The binder covers a mostly helical face of an HTH cro/C1-type domain-containing protein from Pseudomonas. This surface is largely hydrophobic, with lysines and arginines along its edges, and the 73-residue minibinder meets it mainly through its first and third helices.

Target sequence: MKKKSTSKKHRPFNALREARNKLGLSQLELAIEFDVARTTIITAEKTSPRPWMTIACLGLGSLMFVDQGVKTLSGERFSSLRERLGLTPGSLGSKLGFAESTIMTWERTSPPAWAHPAMIGLTVLSLVG

Starting binder: SDDDDDDDDEDDGDEVRFIRRLQRLKRRFGRNPAAFRSFSPKNQRFFRKIIRMLYKFGVIDDAKFRTLMRQAA

Co-folded model of the target and the binder:
């Protein structure tokens, strides 16, 4: 008879869980930083993260490393950052996991709170491209 | 020159400043890694912190990390 072990609670690899653990944040704390429901984080860690989630974690970690906070972006500021990165609304949407029309709507109104760390994450990733 | 303007633009706000700073440092470093020695001490620490974050998140492997940190020494 095999001994019971904690391995029966072993979770499969999940990039969002790993990124969150590297940040030292609970699921609730990460949800607060991104301004999403905690269940959004829980579900993504049980299934698979959307592209923006892991990118935004890298951005959040980078901001924390340099002692800078997250800022709310206006639609105009969000559009300006996209242009500075050399991205069209379509290509930014592809990188974050959203339709072009969603990006354009955010630029006319306001993006989600996690957009700032996501744009930082894209900038940090470009260092190696 | 554009390298003399580290804190010149209050209208950009903090949300733009990180991106502008990293893009400028990346451009100079990419052209010639020796340019790192001319970065201000604050910019040197910033750039090395970003390299460490890339490594921590698994974006770059050990060999790339060692190369970048040597170049940014």
């Amino acid at each position: 008879m095999k001994k019971k072990s904690t391995s029966k609670k072993h979770r499969p690899f999940n990039a969002l869980r790993e990124a969150r653990n590297k940040l030292g944040l609970s699921q609730l704390e990460l949800a607060i930083e991104f301004d999403v429901a905690r269940t959004t984080i829980i579900t993504a860690e049980k299934t698979s993260p959307r592209p923006w989630m892991t990118i935004a974690c890298l951005g959040l970690g980078s901001l924390m490393f340099v002692d800078q906070g997250v800022k709310t972006l206006s639609g105009e500021r969000f559009s300006s950052l996209r242009e500075r990165l050399g991205l069209t609304p379509g290509s930014l949407g592809s990188k974050l996991g959203f339709a072009e029309s969603t990006i354009m709507t955010w630029e006319r109104t306001s993006p989600p709170a996690w957009a700032h760390p996501a744009m930082i994450g894209l900038t940090v990733l470009s260092l190696v491209g | 020159s554009d390298d003399d303007d580290d804190d010149d633009d209050e209208d950009d706000g903090d949300e733009v400043r990180f991106i502008r700073r990293l893009q400028r440092l990346k451009r100079r470093f990419g052209r010639n890694p020796a340019a790192f020695r001319s970065f201000s001490p604050k910019n040197q620490r910033f750039f090395r912190k970003i390299i460490r974050m890339l490594y921590k998140f698994g974006v770059i492997d050990d060999a790339k990390f060692r190369t970048l940190m040597r170049q940014a020494a």

All structures here are computed, so every effect on binding is a prediction and not a measurement. Each variant is made from and compared with the reference, the best design so far, which is initially the starting binder. Mutations are always in the binder, and they carry forward only when a variant becomes the reference.

## Variant 1

Is E15Q with K26R predicted to be harmful or helpful to the complex?

Result: Harmful, and the model gives no reliable pose. In the reference, binder Glu15 forms a salt bridge with target Arg77, while Lys26 hydrogen-bonds to the target's Ser126 backbone. Glutamine removes the charge behind that bridge, and arginine changes the shape of the hydrogen-bond donor. Either could matter.

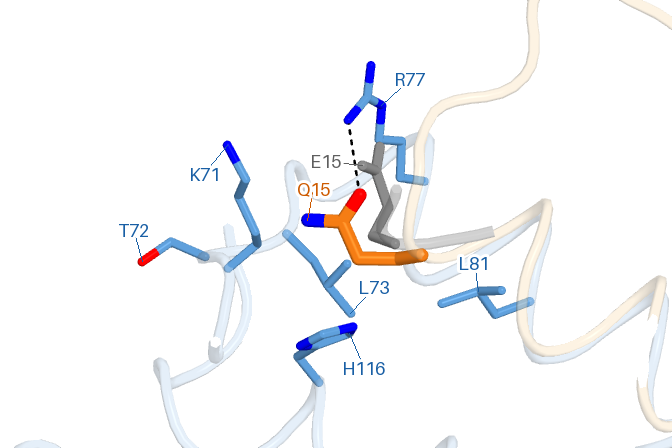
E15Q near target Lys71, Leu73 and Arg77, with the old side chain gray, the new one orange and target residues blue. In every panel, a dashed line is a polar contact in that particular model; the discussion ignores those that don't recur across predictions.

## Variant 2

How do D14N and R20E alter predicted recognition of the target?

Result: Recognition worsens. Binder Arg20 sits near the like-charged target Arg84, so glutamate looks attractive, but asparagine gives up the salt bridge from Asp14 to target Lys71. With the variant's placement uncertain, the two effects cannot be weighed.

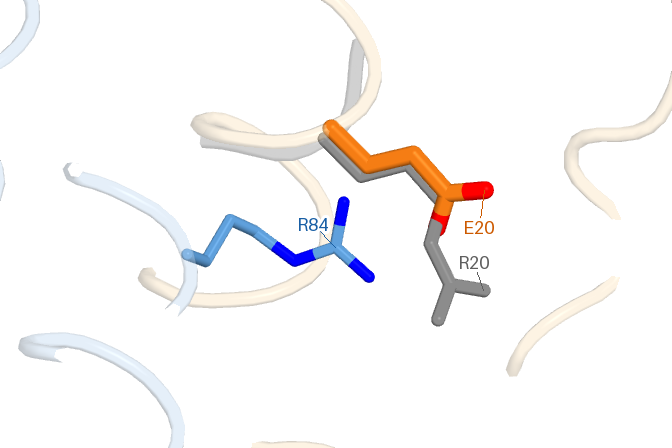
R20E beside target Arg84, with the variant laid onto the reference pose.

## Variant 3

True or false: the variant with D12S and K56A is expected to bind about as well as the reference?

Result: False; it is predicted to bind far worse, with no dependable pose. Binder Asp12 bonds to target Arg77 through its backbone, which serine retains. Binder Lys56 packs against and hydrogen-bonds with target Lys22, and alanine may be too short to keep that packing.

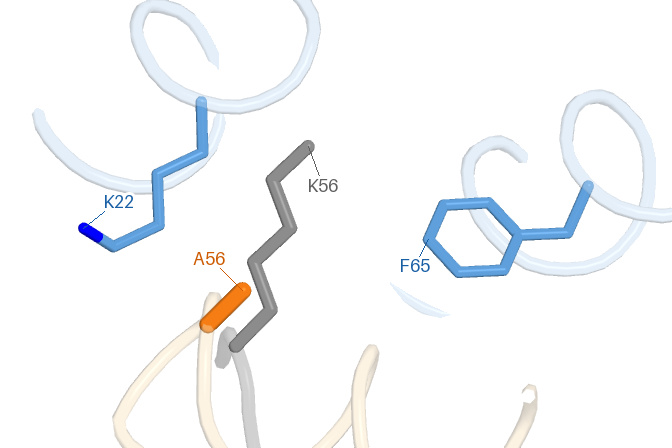
K56A with target Lys22 and Phe65.

## Variant 4

Relative to the reference, would D11G and D12L be expected to raise or lower binding?

Result: Lower it, most likely. Both aspartates lie in a binder loop and make backbone hydrogen bonds to target Arg77. Losing negative charge near that arginine, or loosening the loop with glycine, may be costly, but no trustworthy pose is available to check.

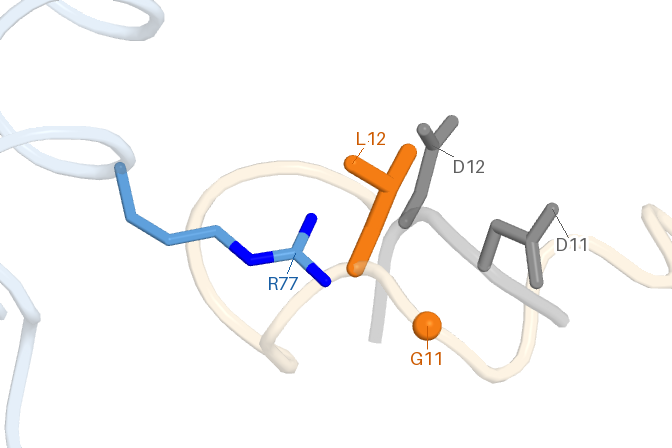
D11G and D12L near target Arg77, overlaid on the reference pose.

## Variant 5

Would F47A with I51F be a gain or a loss for predicted binding?

Result: A large loss, and the binder no longer docks convincingly. In its third helix, Phe47 rests against target Leu127, which Ile51 only grazes. Moving the ring one turn along the helix plausibly leaves a gap at one position and crowds the other.

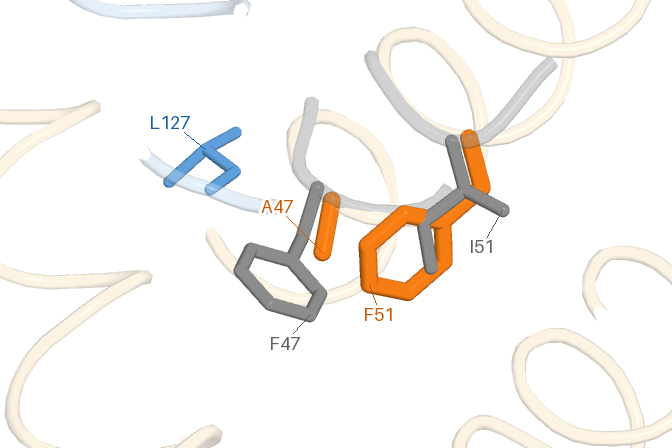
F47A and I51F around target Leu127.

## Variant 6

What is the expected effect of F46Y and M53S on binding?

Result: They are expected to diminish it, and the pose becomes uncertain. Binder Phe46 contacts target Val66, while Met53 lies across target Gly61, Ser62 and Phe65. Both mutations bring hydroxyls to largely nonpolar contacts, and serine also lacks methionine's reach.

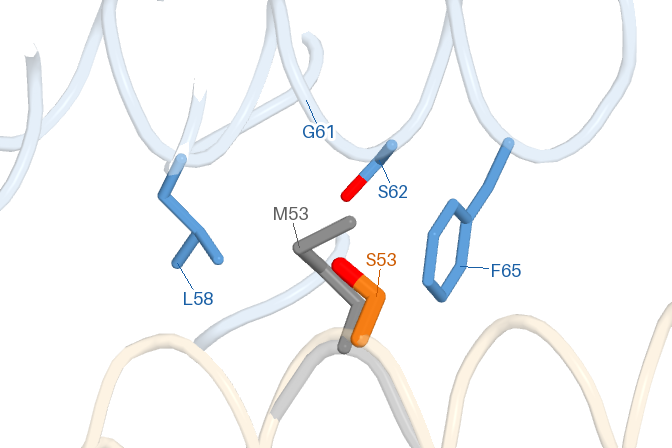
M53S facing target Leu58, Gly61, Ser62 and Phe65, superimposed on the reference pose.

## Variant 7

Do D14Y and I60L harm or help the modelled complex?

Result: They harm it. Tyrosine cannot reproduce the salt bridge from binder Asp14 to target Lys71, and leucine reshapes the loop residue that touches target Val128. The lost charge seems the larger change, though without a reliable pose this remains a guess.

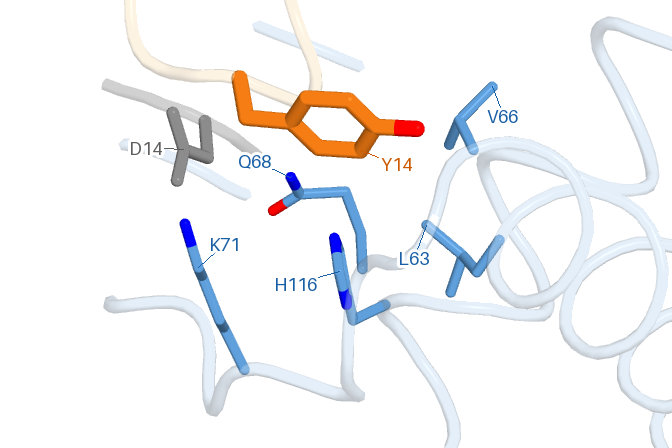
D14Y near target Val66, Gln68 and Lys71.

## Variant 8

How is recognition predicted to change with F18Y and I19H?

Result: It worsens greatly, leaving no credible pose. These first-helix residues are central to the reference interface: Phe18 meets target Ser62, Val66, Ile120 and Val124, and Ile19 meets a patch including Leu81, Ile120 and Thr123. Burying polar groups here probably costs hydrogen bonds to water that the target cannot replace.

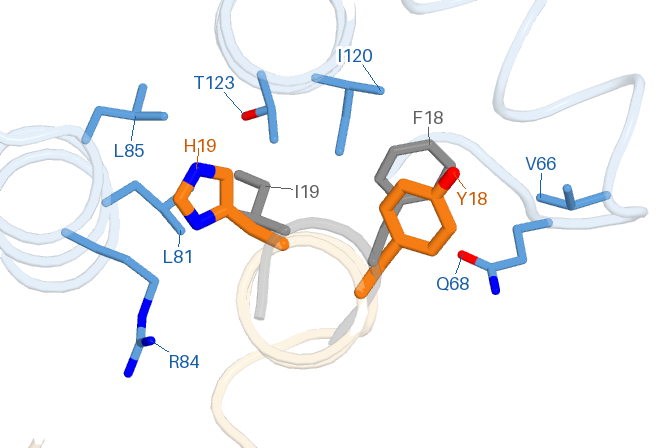
F18Y and I19H among target Val66, Leu81, Ile120 and Thr123, placed on the reference pose.

## Variant 9

True or false: D14N with L54F leaves predicted binding about the same?

Result: False; predicted binding is weaker and the pose unresolved. Binder Leu54 fits against target Val124 and Leu127, where a rigid ring may be too bulky. Asn14 again forfeits the salt bridge to target Lys71, so phenylalanine cannot be blamed alone.

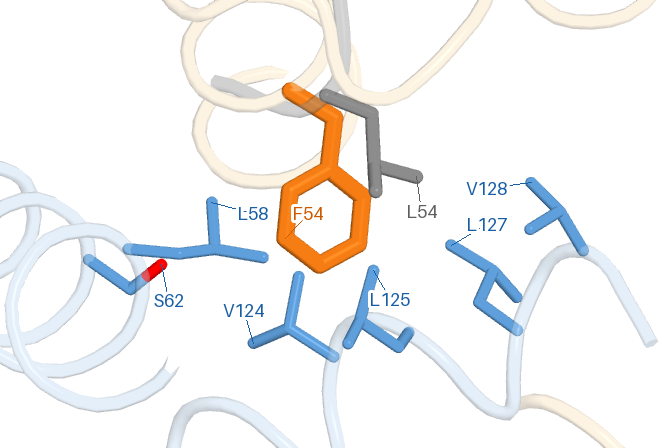
L54F near target Val124, Leu125 and Leu127, laid onto the reference pose.

## Variant 10

Should F47M and F57Y raise or lower predicted binding?

Result: Lower it sharply, with no secure placement of the binder. Its Phe57 occupies a pocket formed by target Ala19, Lys22, Leu23, Cys57 and Leu58, which may not accommodate a hydroxyl. Methionine, like alanine earlier, also removes the ring that Phe47 sets against target Leu127.

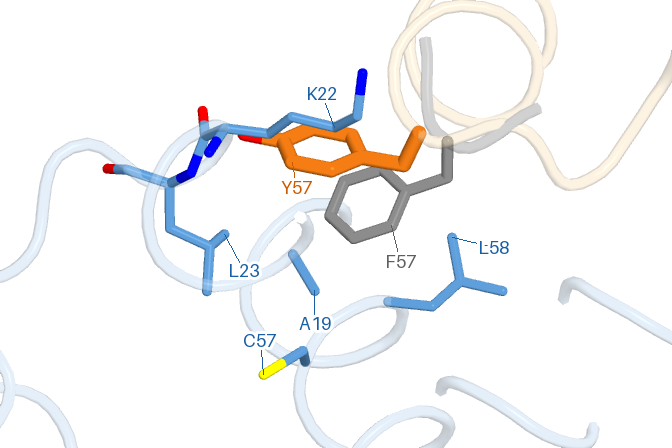
F57Y among target Ala19, Lys22, Leu23, Cys57 and Leu58, overlaid on the reference pose.

## Variant 11

Are M53F and V59N a predicted gain or loss?

Result: A large loss. Binder Met53 lies close to the target helix at Gly61, where a ring may fit poorly, and asparagine puts an amide where Val59 touches target Leu125. The model finds no dependable pose to distinguish these explanations.

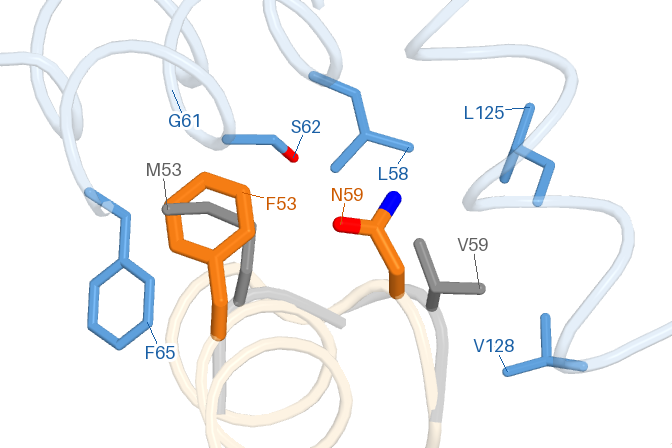
M53F and V59N with target Gly61, Phe65, Leu125 and Val128.

## Variant 12

What effect should G30R and K49H have on binding?

Result: They are expected to enhance it greatly. Binder Gly30 makes no lasting target contact, whereas Arg30 hydrogen-bonds to the backbone of target Ser126 and Leu127. These lie near the end of a helix, where exposed carbonyls suit a positive donor.

Binder His49 keeps the packing of Lys49 against target Phe65, but loses its hydrogen bond there and its contact with Val66. Binder Lys26 trades its packing and backbone bond at target Ser126 for a different hydrogen bond to that residue. Arg30 is the more obvious explanation, though neither mutation is tested alone. This variant becomes the reference.

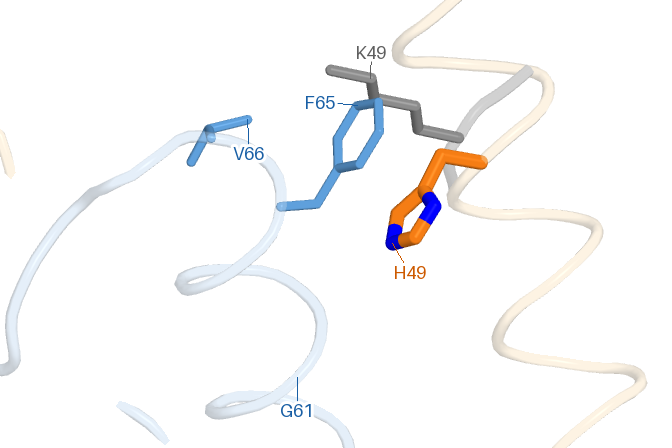
K49H beside target Gly61, Phe65 and Val66.

## Variant 13

Is V16E with I50A predicted to help or harm the complex?

Result: It harms it considerably. Binder Val16 packs against target Arg77 and Leu81, but Glu16 only brushes them and forms no salt bridge despite the nearby arginines. Ala50 barely reaches target Val124, which Ile50 covers, and binder Lys26 loses its bond to target Ser126. Reduced hydrophobic packing is a likely cause.

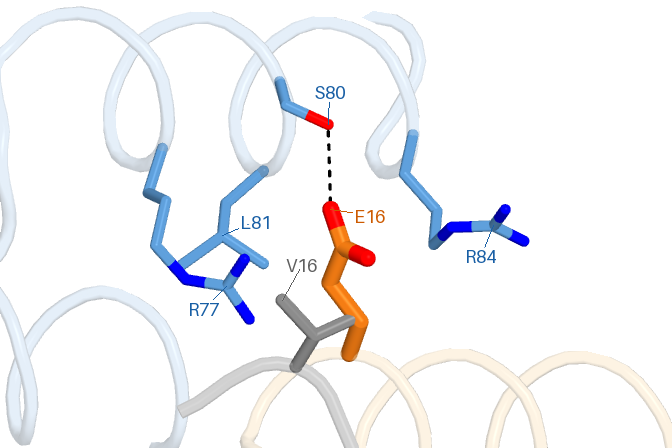
V16E near target Arg77, Ser80, Leu81 and Arg84.

## Variant 14

How do D14P and K56L affect modelled recognition?

Result: Recognition becomes much worse. In this reference, binder Asp14 packs against target Gln68 and Lys71; proline hardly reaches either and may distort the start of the first helix. Leu56 still leans on target Lys22 but lacks the hydrogen bonds of Lys56, and binder Met53 loses contact with target Leu58.

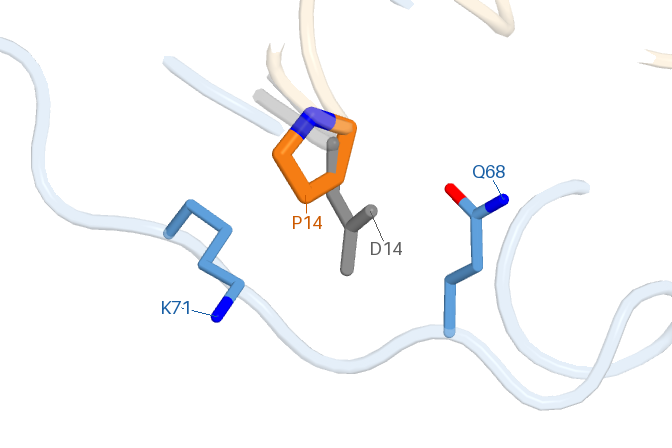
D14P with target Gln68 and Lys71.

## Variant 15

True or false: the variant with I19V and K56L and the reference are predicted to bind about equally?

Result: False; the variant is predicted to bind better, and it becomes the reference. Binder Val19 keeps target Leu81 and Thr123 but gives up the contacts of Ile19 with Arg84, Met119 and Ile120. Leu56 packs against target Lys22 and retains a hydrogen bond through its own backbone. Binder Glu15 gains a salt bridge to target Lys71 and packing against Leu81, although Glu15 and Val16 stop packing against target Arg77.

The smaller valine may let the helix settle differently, and leucine removes a positive charge beside target Lys22, but the contacts do not settle which matters. Because K56L appears in variant 14 too, the contrast suggests that Pro14 hurts, Val19 helps, or both.

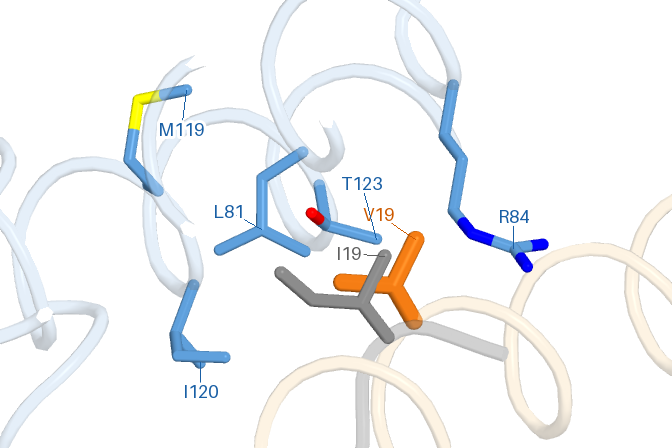
I19V among target Leu81, Arg84, Met119, Ile120 and Thr123.

## Variant 16

Would D11L and F57N be expected to raise or lower binding?

Result: Lower it substantially, and no reliable pose remains. Binder Asp11 now only skims target Arg77, whereas Phe57 nestles among target Ala19, Leu23, Cys57 and Leu58. A small polar asparagine in that pocket is the likelier culprit, consistent with the setback in the variant carrying Tyr57.

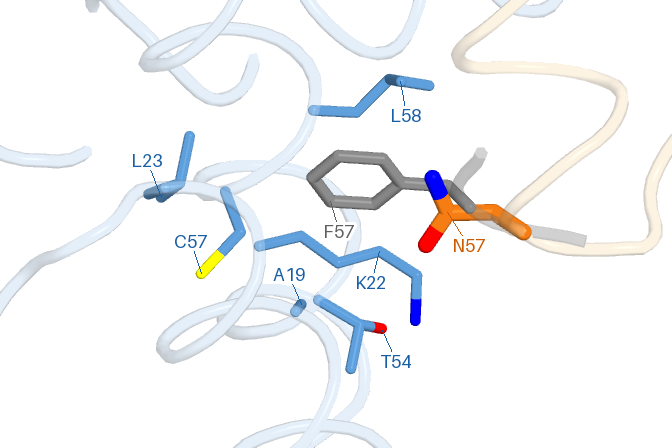
F57N with target Ala19, Leu23, Cys57 and Leu58.

## Variant 17

Would V16E with M53Q be a gain or a loss in predicted binding?

Result: A large loss. Binder Glu16 hydrogen-bonds to target Ser80 and touches Leu81, but gives up the packing of Val16 against Arg84. Gln53 only grazes target Leu58 and Gly61, where Met53 sits snugly. The new polar bond apparently cannot repay the lost packing.

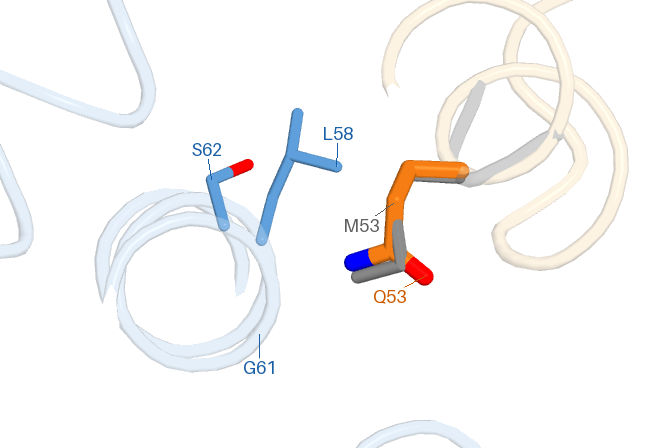
M53Q facing target Leu58, Gly61 and Ser62.

## What the target asks of a binder

The best design overall is variant 15, carrying I19V, G30R, K49H and K56L. It has a confidently modelled interface and is predicted to bind far better than the starting binder.

Final binder: SDDDDDDDDEDDGDEVRFVRRLQRLKRRFRRNPAAFRSFSPKNQRFFRHIIRMLYLFGVIDDAKFRTLMRQAA

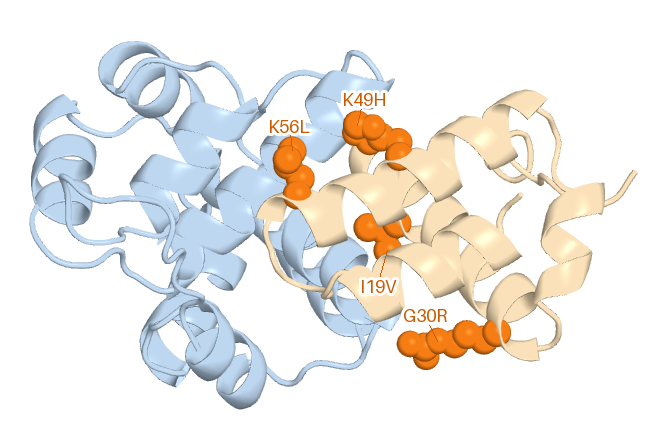
The whole final complex, with the target pale blue, the binder pale orange and side chains that differ from the start as orange spheres.

The predictions favor a hydrophobic core on two binder helices. In the first, Phe18 covers target Val66, Ile120 and Val124, a compact Val19 meets Leu81 and Thr123, and Val16 rests against Arg84. In the third, Phe57 fills the pocket by target Leu23 and Leu58, flexible Met53 lies over Gly61, and Phe46 covers Phe65 and Val66. Binder Phe47, Ile50 and Leu54, followed by Val59 and Ile60, pack along the target stretch from Val124 to Val128.

At the rim, the models favor acidic binder residues at 14 and 15, near target Lys71 and Arg77, and a long positive donor at 30 that reaches the backbone of Ser126 and Leu127. Histidine at 49 and leucine at 56 are compatible with improved predicted binding.

The predictions disfavor polar replacements at binder positions 18, 19, 53 and 57, alanine at 47 or 50, new rings at 51, 53 or 54, glutamate at 16 and proline at 14. Every variant changes two residues, so these preferences are inferred from pairs, and they are firmest where a pattern recurs, as at positions 16, 47, 53 and 57.